A minibinder against a helix-turn-helix protein from Oscillospiraceae

The target is a helix-turn-helix protein from Oscillospiraceae bacteria, and the sequence used may be one domain of it.

Target sequence: MSNKISEENERYMQNLLCNIRLLRLEAGLSVKEMANIVGMEESLLLRLEAGEQADEFDSGHIFRYCHYFHVHPNELFGGWPIRRNAPPEP

The site combines helical residues, among them Asn9, Tyr12, Met13, Ile62, Phe63, Asn74 and Phe77, with a loop carrying Asp55, Phe57 and Asp58. It offers aromatic and aliphatic surface bordered by polar and acidic groups. The binder is a 93-residue miniprotein.

Starting binder: SLAEEYAEEVVEREPKTAEEFLNATVDVLEENGVIESEEEREETIEELAEDGFEEYLKELEEESEEEREDPFPPNAGFLLSFIIRDIIRRKSR

Predicted starting complex, target first:
Amino acid sequence: MSNKISEENERYMQNLLCNIRLLRLEAGLSVKEMANIVGMEESLLLRLEAGEQADEFDSGHIFRYCHYFHVHPNELFGGWPIRRNAPPEP
Amino acid sequence: SLAEEYAEEVVEREPKTAEEFLNATVDVLEENGVIESEEEREETIEELAEDGFEEYLKELEEESEEEREDPFPPNAGFLLSFIIRDIIRRKSR
Repeated sequence: MSNKISEENERYMQNLLCNIRLLRLEAGLSVKEMANIVGMEESLLLRLEAGEQADEFDSGHIFRYCHYFHVHPNELFGGWPIRRNAPPEP
Repeated sequence: SLAEEYAEEVVEREPKTAEEFLNATVDVLEENGVIESEEEREETIEELAEDGFEEYLKELEEESEEEREDPFPPNAGFLLSFIIRDIIRRKSR
């Protein structure tokens, strides 16, 4: 078991937390609106957007972000900006 | 963590299809005592498939055929570790 795997997972986690915040801001949604969409308490989302890893954050939440924003889960684990299946803007 | 170690072991088995990935996952969990019966095994496979994880794996499988890459890279292991963490919490209290 190497520290390389743990370091990669920490990077993925930090990317995930950053990306869910940036997706919300890009969409113009309040924290309360976003929390309702993905089915979590507003206080949990506030902690996640502050960079806190929380035990209550689960894979179901991740898949709901993916569904709402039409992104693949691997895009949430990568750097911003996130590639999407949105039509090109003029 | 234990979830990260189990997920790494699944990836190290180099499953080639979504089905093999799911089976390897439950094999690892059974070998480490998280799953103790055939009923638990079947329930766990259903849980793994429920939130879109099986579809996610199938999408990765399709992409690997086009790109000639390992179908399940480390970020698949990261997502799996999230799910295993939740499974362990429900079964060990």

At the outset, the binder's fifth helix lays Asn75, Phe78, Leu79 and Phe82 against the site and extends Arg85 and Arg89 toward the loop. Its first and fourth helices add flanking contacts. All structures and outcomes here are predicted by a model, and none has been measured. Swaps always refer to the binder, and each mutant is compared with its parent, the best design up to that point.

1. N75D/F78N is far less likely to bind, by the model. In the parent, Asn75 rests against target Tyr12 and Asn74, while Phe78 spans target Asn9, Tyr12, Met13 and Phe77. The mutant cannot be placed reliably on the target. Trading a large ring for a small amide probably leaves this greasy patch uncovered, though the new charge at 75 may share the blame.

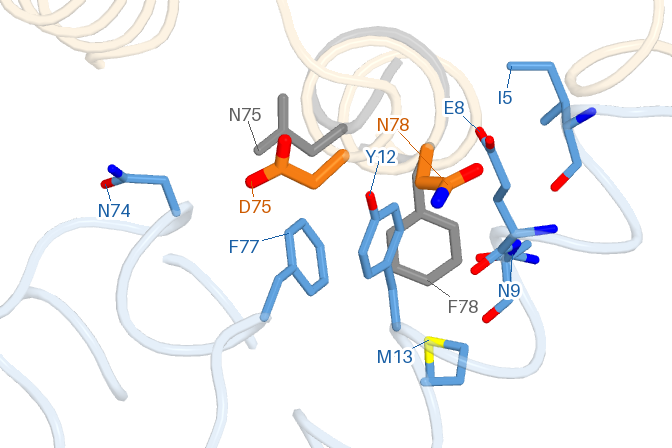
N75D/F78N near target Tyr12, Met13, Asn74 and Phe77, with old side chains in gray, new ones in orange and target residues in blue. Only one of the repeated predictions is pictured each time, with dashes for its possible hydrogen bonds; only those that persist from model to model count as bonds in the text.

2. N75K is computed to be favorable. Lysine keeps the asparagine's contacts with target Tyr12 and Asn74 and also reaches target Phe77. Its long hydrocarbon stem can lie along aromatic rings while the charged tip stays hydrated, which plausibly explains the gain. This mutant becomes the parent.

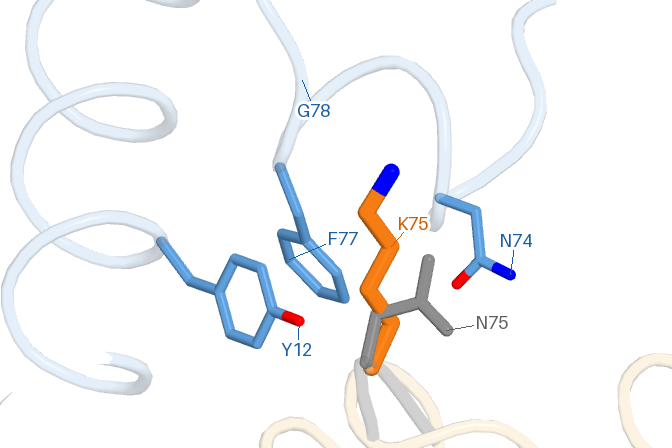
N75K beside target Tyr12, Asn74 and Phe77.

3. The model finds E8W/F78V much less likely to bind. In the first helix, Trp8 keeps the glutamate's contact with target Ile5 and adds target Met1. Val78 still touches target Asn9, Tyr12 and Phe77 but no longer reaches Met13, and binder Glu4 loses its hydrogen bond to target Asn9. A short, branched side chain may underfill the space at 78, although the two swaps are not tested apart.

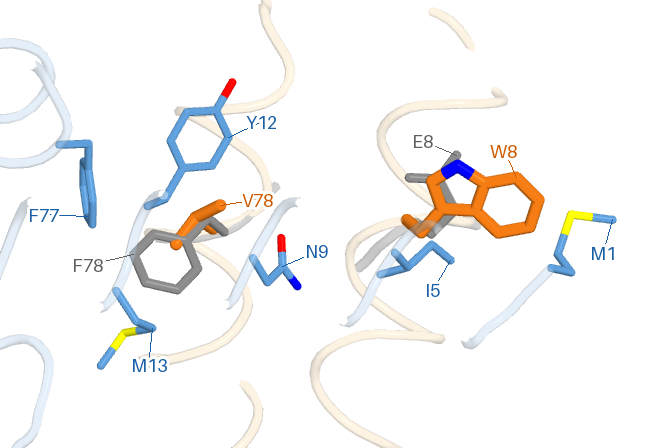
E8W/F78V with target Met1, Ile5, Tyr12, Met13 and Phe77.

4. K75L/R89Y is computed to be strongly unfavorable. Leu75 touches the same three target residues as lysine. Arg89 lies against target Asp55 and hydrogen-bonds to its backbone, whereas Tyr89 finds no lasting partner. New contacts from binder Glu4 and Asp86 do not compensate. Either the lost loop contact or the removal of two positive charges facing an acid-bordered site could be responsible.

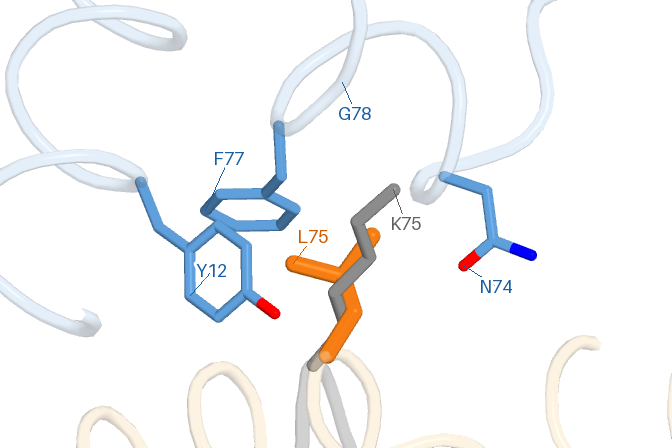
K75L, one swap of the pair, beside target Tyr12, Asn74 and Phe77.

5. For P74R/K75L, the model indicates a lower likelihood of binding. Pro74, at the start of the fifth helix, only grazes target Glu8 and Tyr12. Arginine packs against both and forms a salt bridge with Glu8, while Leu75 again keeps the lysine's packing partners. The contacts alone do not explain the decline. Both leucine mutants fall behind, which hints that lysine offers more than its stem.

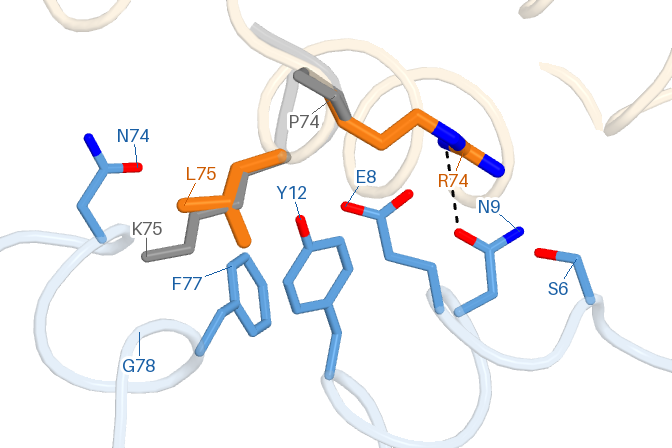
P74R/K75L among target Glu8, Tyr12, Asn74 and Phe77.

6. G52P/P74S is more likely to bind, by the model. In the fourth helix, Gly52 scarcely meets target Phe63, but the proline ring packs against it. Ser74 turns a glancing contact into a hydrogen bond with target Tyr12. Each swap suits its neighbor, one nonpolar and the other polar, so neither can take sole credit. Both are carried forward.

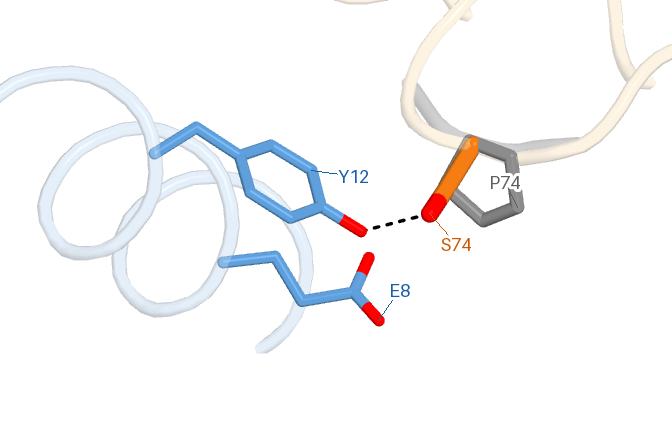
P74S, one swap of the pair, near target Glu8 and Tyr12.

7. P52A/F78P comes out as strongly unfavorable in the computation. The swaps remove the proline ring from target Phe63 and the phenyl ring from the patch around target Met13, and no dependable model of the complex results. Proline at 78 also lacks the backbone NH needed within a helix, so it may distort the main binding surface.

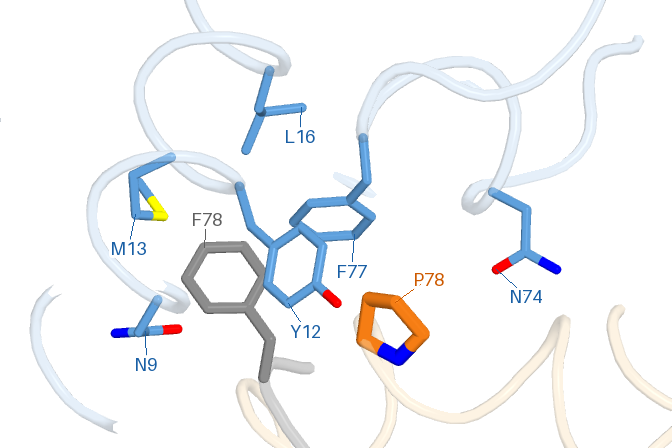
F78P, one swap of the pair, facing target Asn9, Tyr12, Met13 and Phe77.

8. With E4P/K58E, the predicted likelihood of binding rises. Pro4 gives up the glutamate's packing and hydrogen bond with target Asn9, and position 58 in the fourth helix has no stable target contact before or after. Elsewhere, binder Ile83 settles against target Ser59. These contacts do not readily explain the gain, which may reflect an indirect effect on the binder's fold or position. The pair joins the parent.

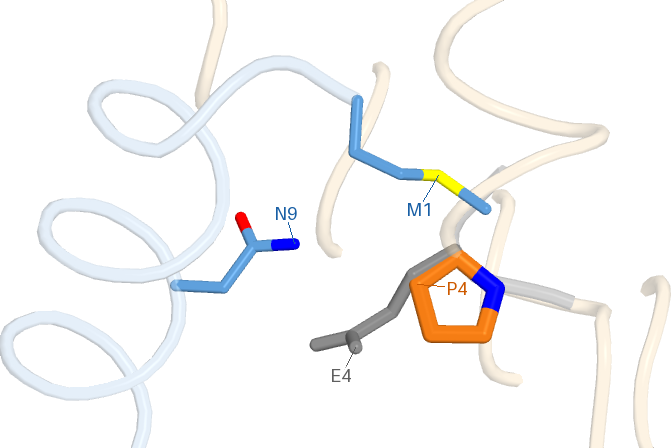
E4P, one swap of the pair, near target Met1 and Asn9.

9. D51F/A76I is much less likely to bind, according to the model. Phe51, in a loop, packs on target Phe63, which the aspartate only brushes. Position 76 stays clear of the target as alanine or isoleucine. Although some contacts appear elsewhere, binder Phe53 leaves target Phe63, and binder Ser74 and Lys75 lose hydrogen bonds to target Tyr12 and Asn74, respectively. The added bulk seems to displace an arrangement that already fits.

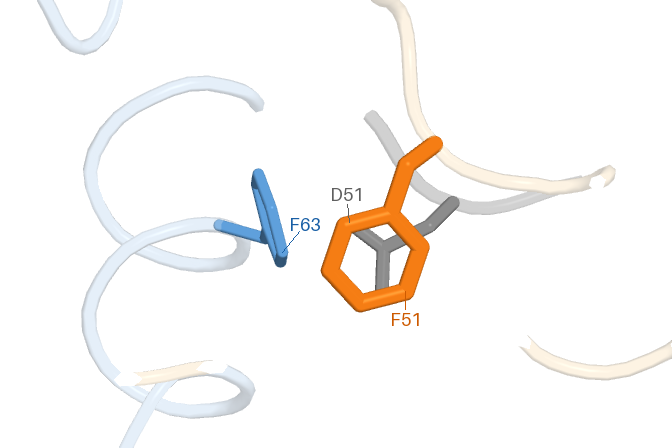
D51F beside target Phe63, with the old binder laid onto the new pose.

10. The computed effect of F78Q/L79I is sharply unfavorable. In the parent, Leu79 packs against target Ile62, Phe63 and Phe77, continuing the nonpolar surface of Phe78. The mutant has no trustworthy bound arrangement. Glutamine puts a polar amide where the ring sits, and isoleucine branches closer to the backbone than leucine, so both may spoil the fit.

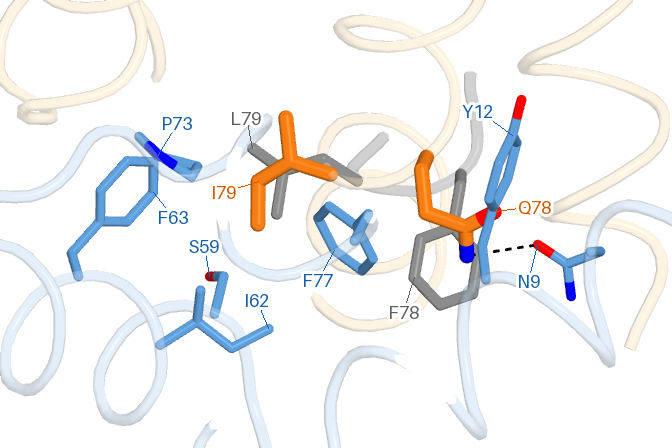
F78Q/L79I facing target Tyr12, Ile62, Phe63 and Phe77.

11. R89E is computed to be essentially neutral. The arginine's hydrogen bond to the backbone of target Asp55 disappears, and the glutamate brings a like charge near that residue. Tolerance of a charge reversal suggests a peripheral, solvent-exposed position, and makes the lost hydrogen bond a doubtful explanation for mutant 4. The parent keeps Arg89.

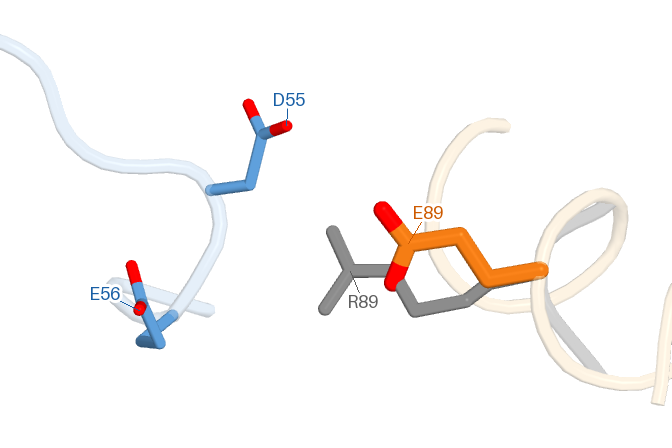
R89E near target Asp55 and Glu56.

12. By the model, S74E/K75G is far less likely to bind. Ser74 in this parent hydrogen-bonds to target Glu8 and Tyr12. Glutamate keeps the Tyr12 bond but sets a negative charge beside Glu8. Gly75 loses nearly all the lysine's packing on target Tyr12, Asn74 and Phe77, along with its hydrogen bond to the Asn74 backbone. Farther along the helix, binder Ile83 leaves target Ser59 and binder Arg85 loses its salt bridge with target Asp55. Repulsion and lost packing probably both contribute.

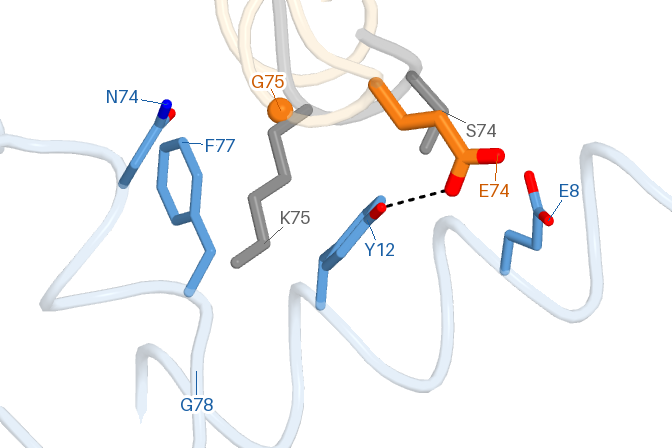
S74E/K75G among target Glu8, Tyr12, Asn74 and Phe77.

13. P4L/F78L is computed to be markedly unfavorable. Leu4 makes only a faint contact with target Asn9, where proline has no steady one. Leu78, like valine before it, keeps target Asn9, Tyr12 and Phe77 but misses Met13. The salt bridge from binder Arg85 to target Asp55 is also lost. Hydrophobicity alone appears insufficient at 78, though the swap at 4 may contribute.

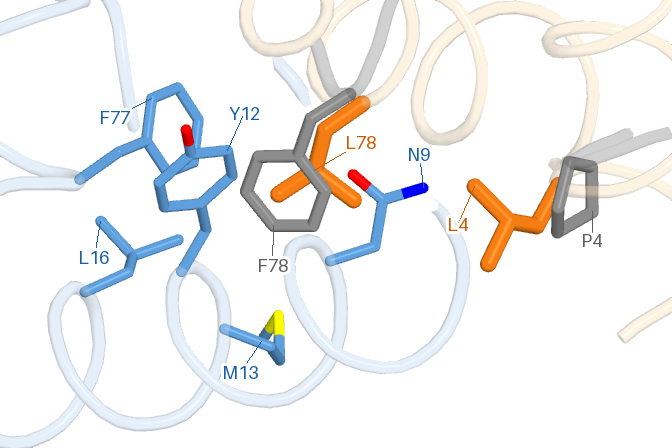
P4L/F78L near target Asn9, Tyr12, Met13 and Phe77.

14. E5M leaves the modelled likelihood of binding about the same. Neither glutamate nor methionine at this first-helix position holds a contact with the target, so the added nonpolar surface apparently has nothing to bury against. The parent is retained.

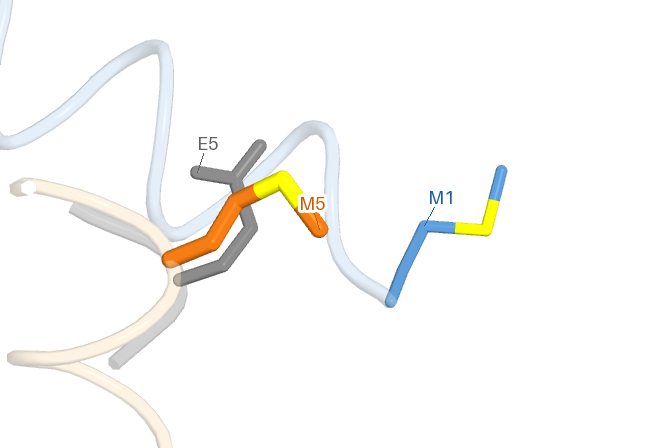
E5M in the vicinity of target Met1.

15. E5Y has a roughly neutral computed effect. The aromatic ring, like the glutamate it replaces, finds no stable partner on the target. Acidic, aliphatic and aromatic side chains thus perform alike here, as expected of a position outside the interface. Glu5 stays.

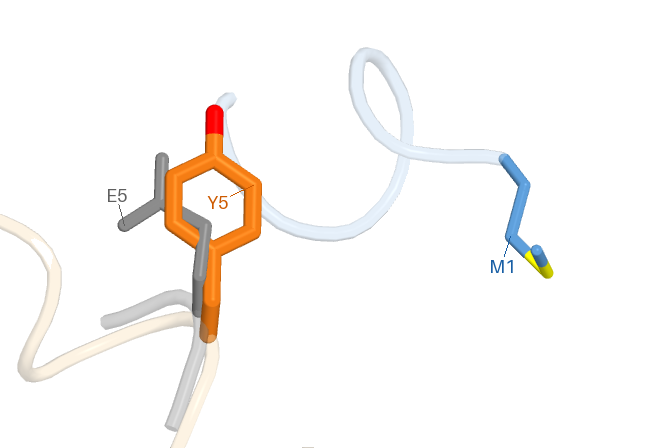
E5Y in the vicinity of target Met1.

16. F78H/L79F makes binding much less likely in the model. His78 keeps target Tyr12 and Phe77 and touches target Glu8, but loses Asn9 and Met13. Phe79 retains the leucine's partners and adds target Pro73. Despite other new contacts, binder Phe53 and Tyr56 part from target Phe63 and His72, respectively, and binder Ser74 loses its hydrogen bond to target Tyr12. A smaller, more polar ring at 78 and greater bulk at 79 may together shift the binder.

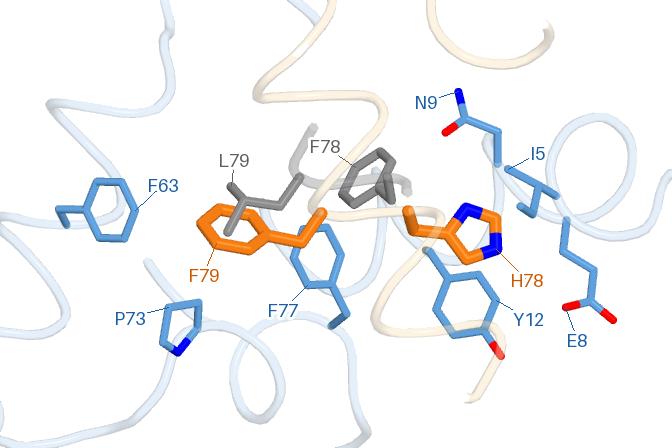
F78H/L79F among target Glu8, Tyr12, Phe63, Pro73 and Phe77.

The best design is mutant 8, which carries E4P/G52P/K58E/P74S/N75K. By the model, it is far more likely to bind than the starting design, and its interface is predicted with confidence.

Final binder: SLAPEYAEEVVEREPKTAEEFLNATVDVLEENGVIESEEEREETIEELAEDPFEEYLEELEEESEEEREDPFPSKAGFLLSFIIRDIIRRKSR

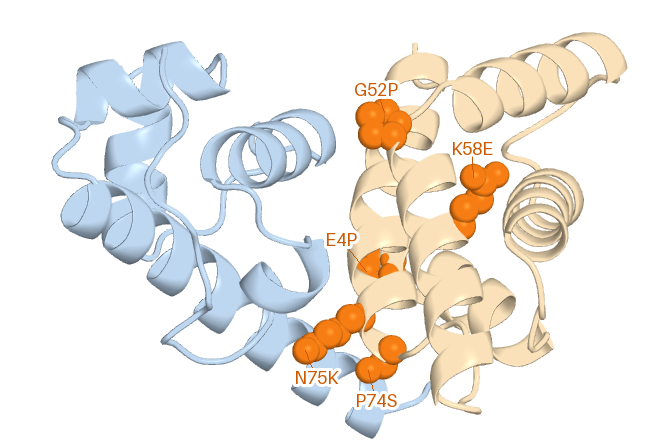
The final complex, with the target in pale blue, the binder in pale orange and side chains that differ from the start as orange spheres.

The predictions favor a binder whose fifth helix presents a closely fitted nonpolar face. Phe78 covers target Tyr12, Met13 and Phe77, Leu79 meets target Ile62 and Phe63, and the unvaried Phe82 extends toward target Phe57. Every mutant lacking Phe78 fares far worse, although each carries a second swap, and those with a defined interface all lose the contact from 78 to target Met13.

Around this core, the model prefers lysine at 75, the only gain traced to a single swap. It also favors a small hydroxyl side chain at 74, facing target Glu8 and Tyr12, together with proline at 52, which joins binder Phe53 against target Phe63. Binder Tyr56 holds the flank at target His72, Pro73 and Asn74, and binder Arg85 pairs with target Asp55. Pro4 and Glu58 are favored as a pair without steady contacts of their own, while position 5 tolerates both swaps tried and 89 tolerates glutamate. The predictions argue against smaller or polar residues at 78, glycine at 75, acids at 74 or 75, and added bulk at 51, 76 or 79, with the caution that all of these come from paired swaps.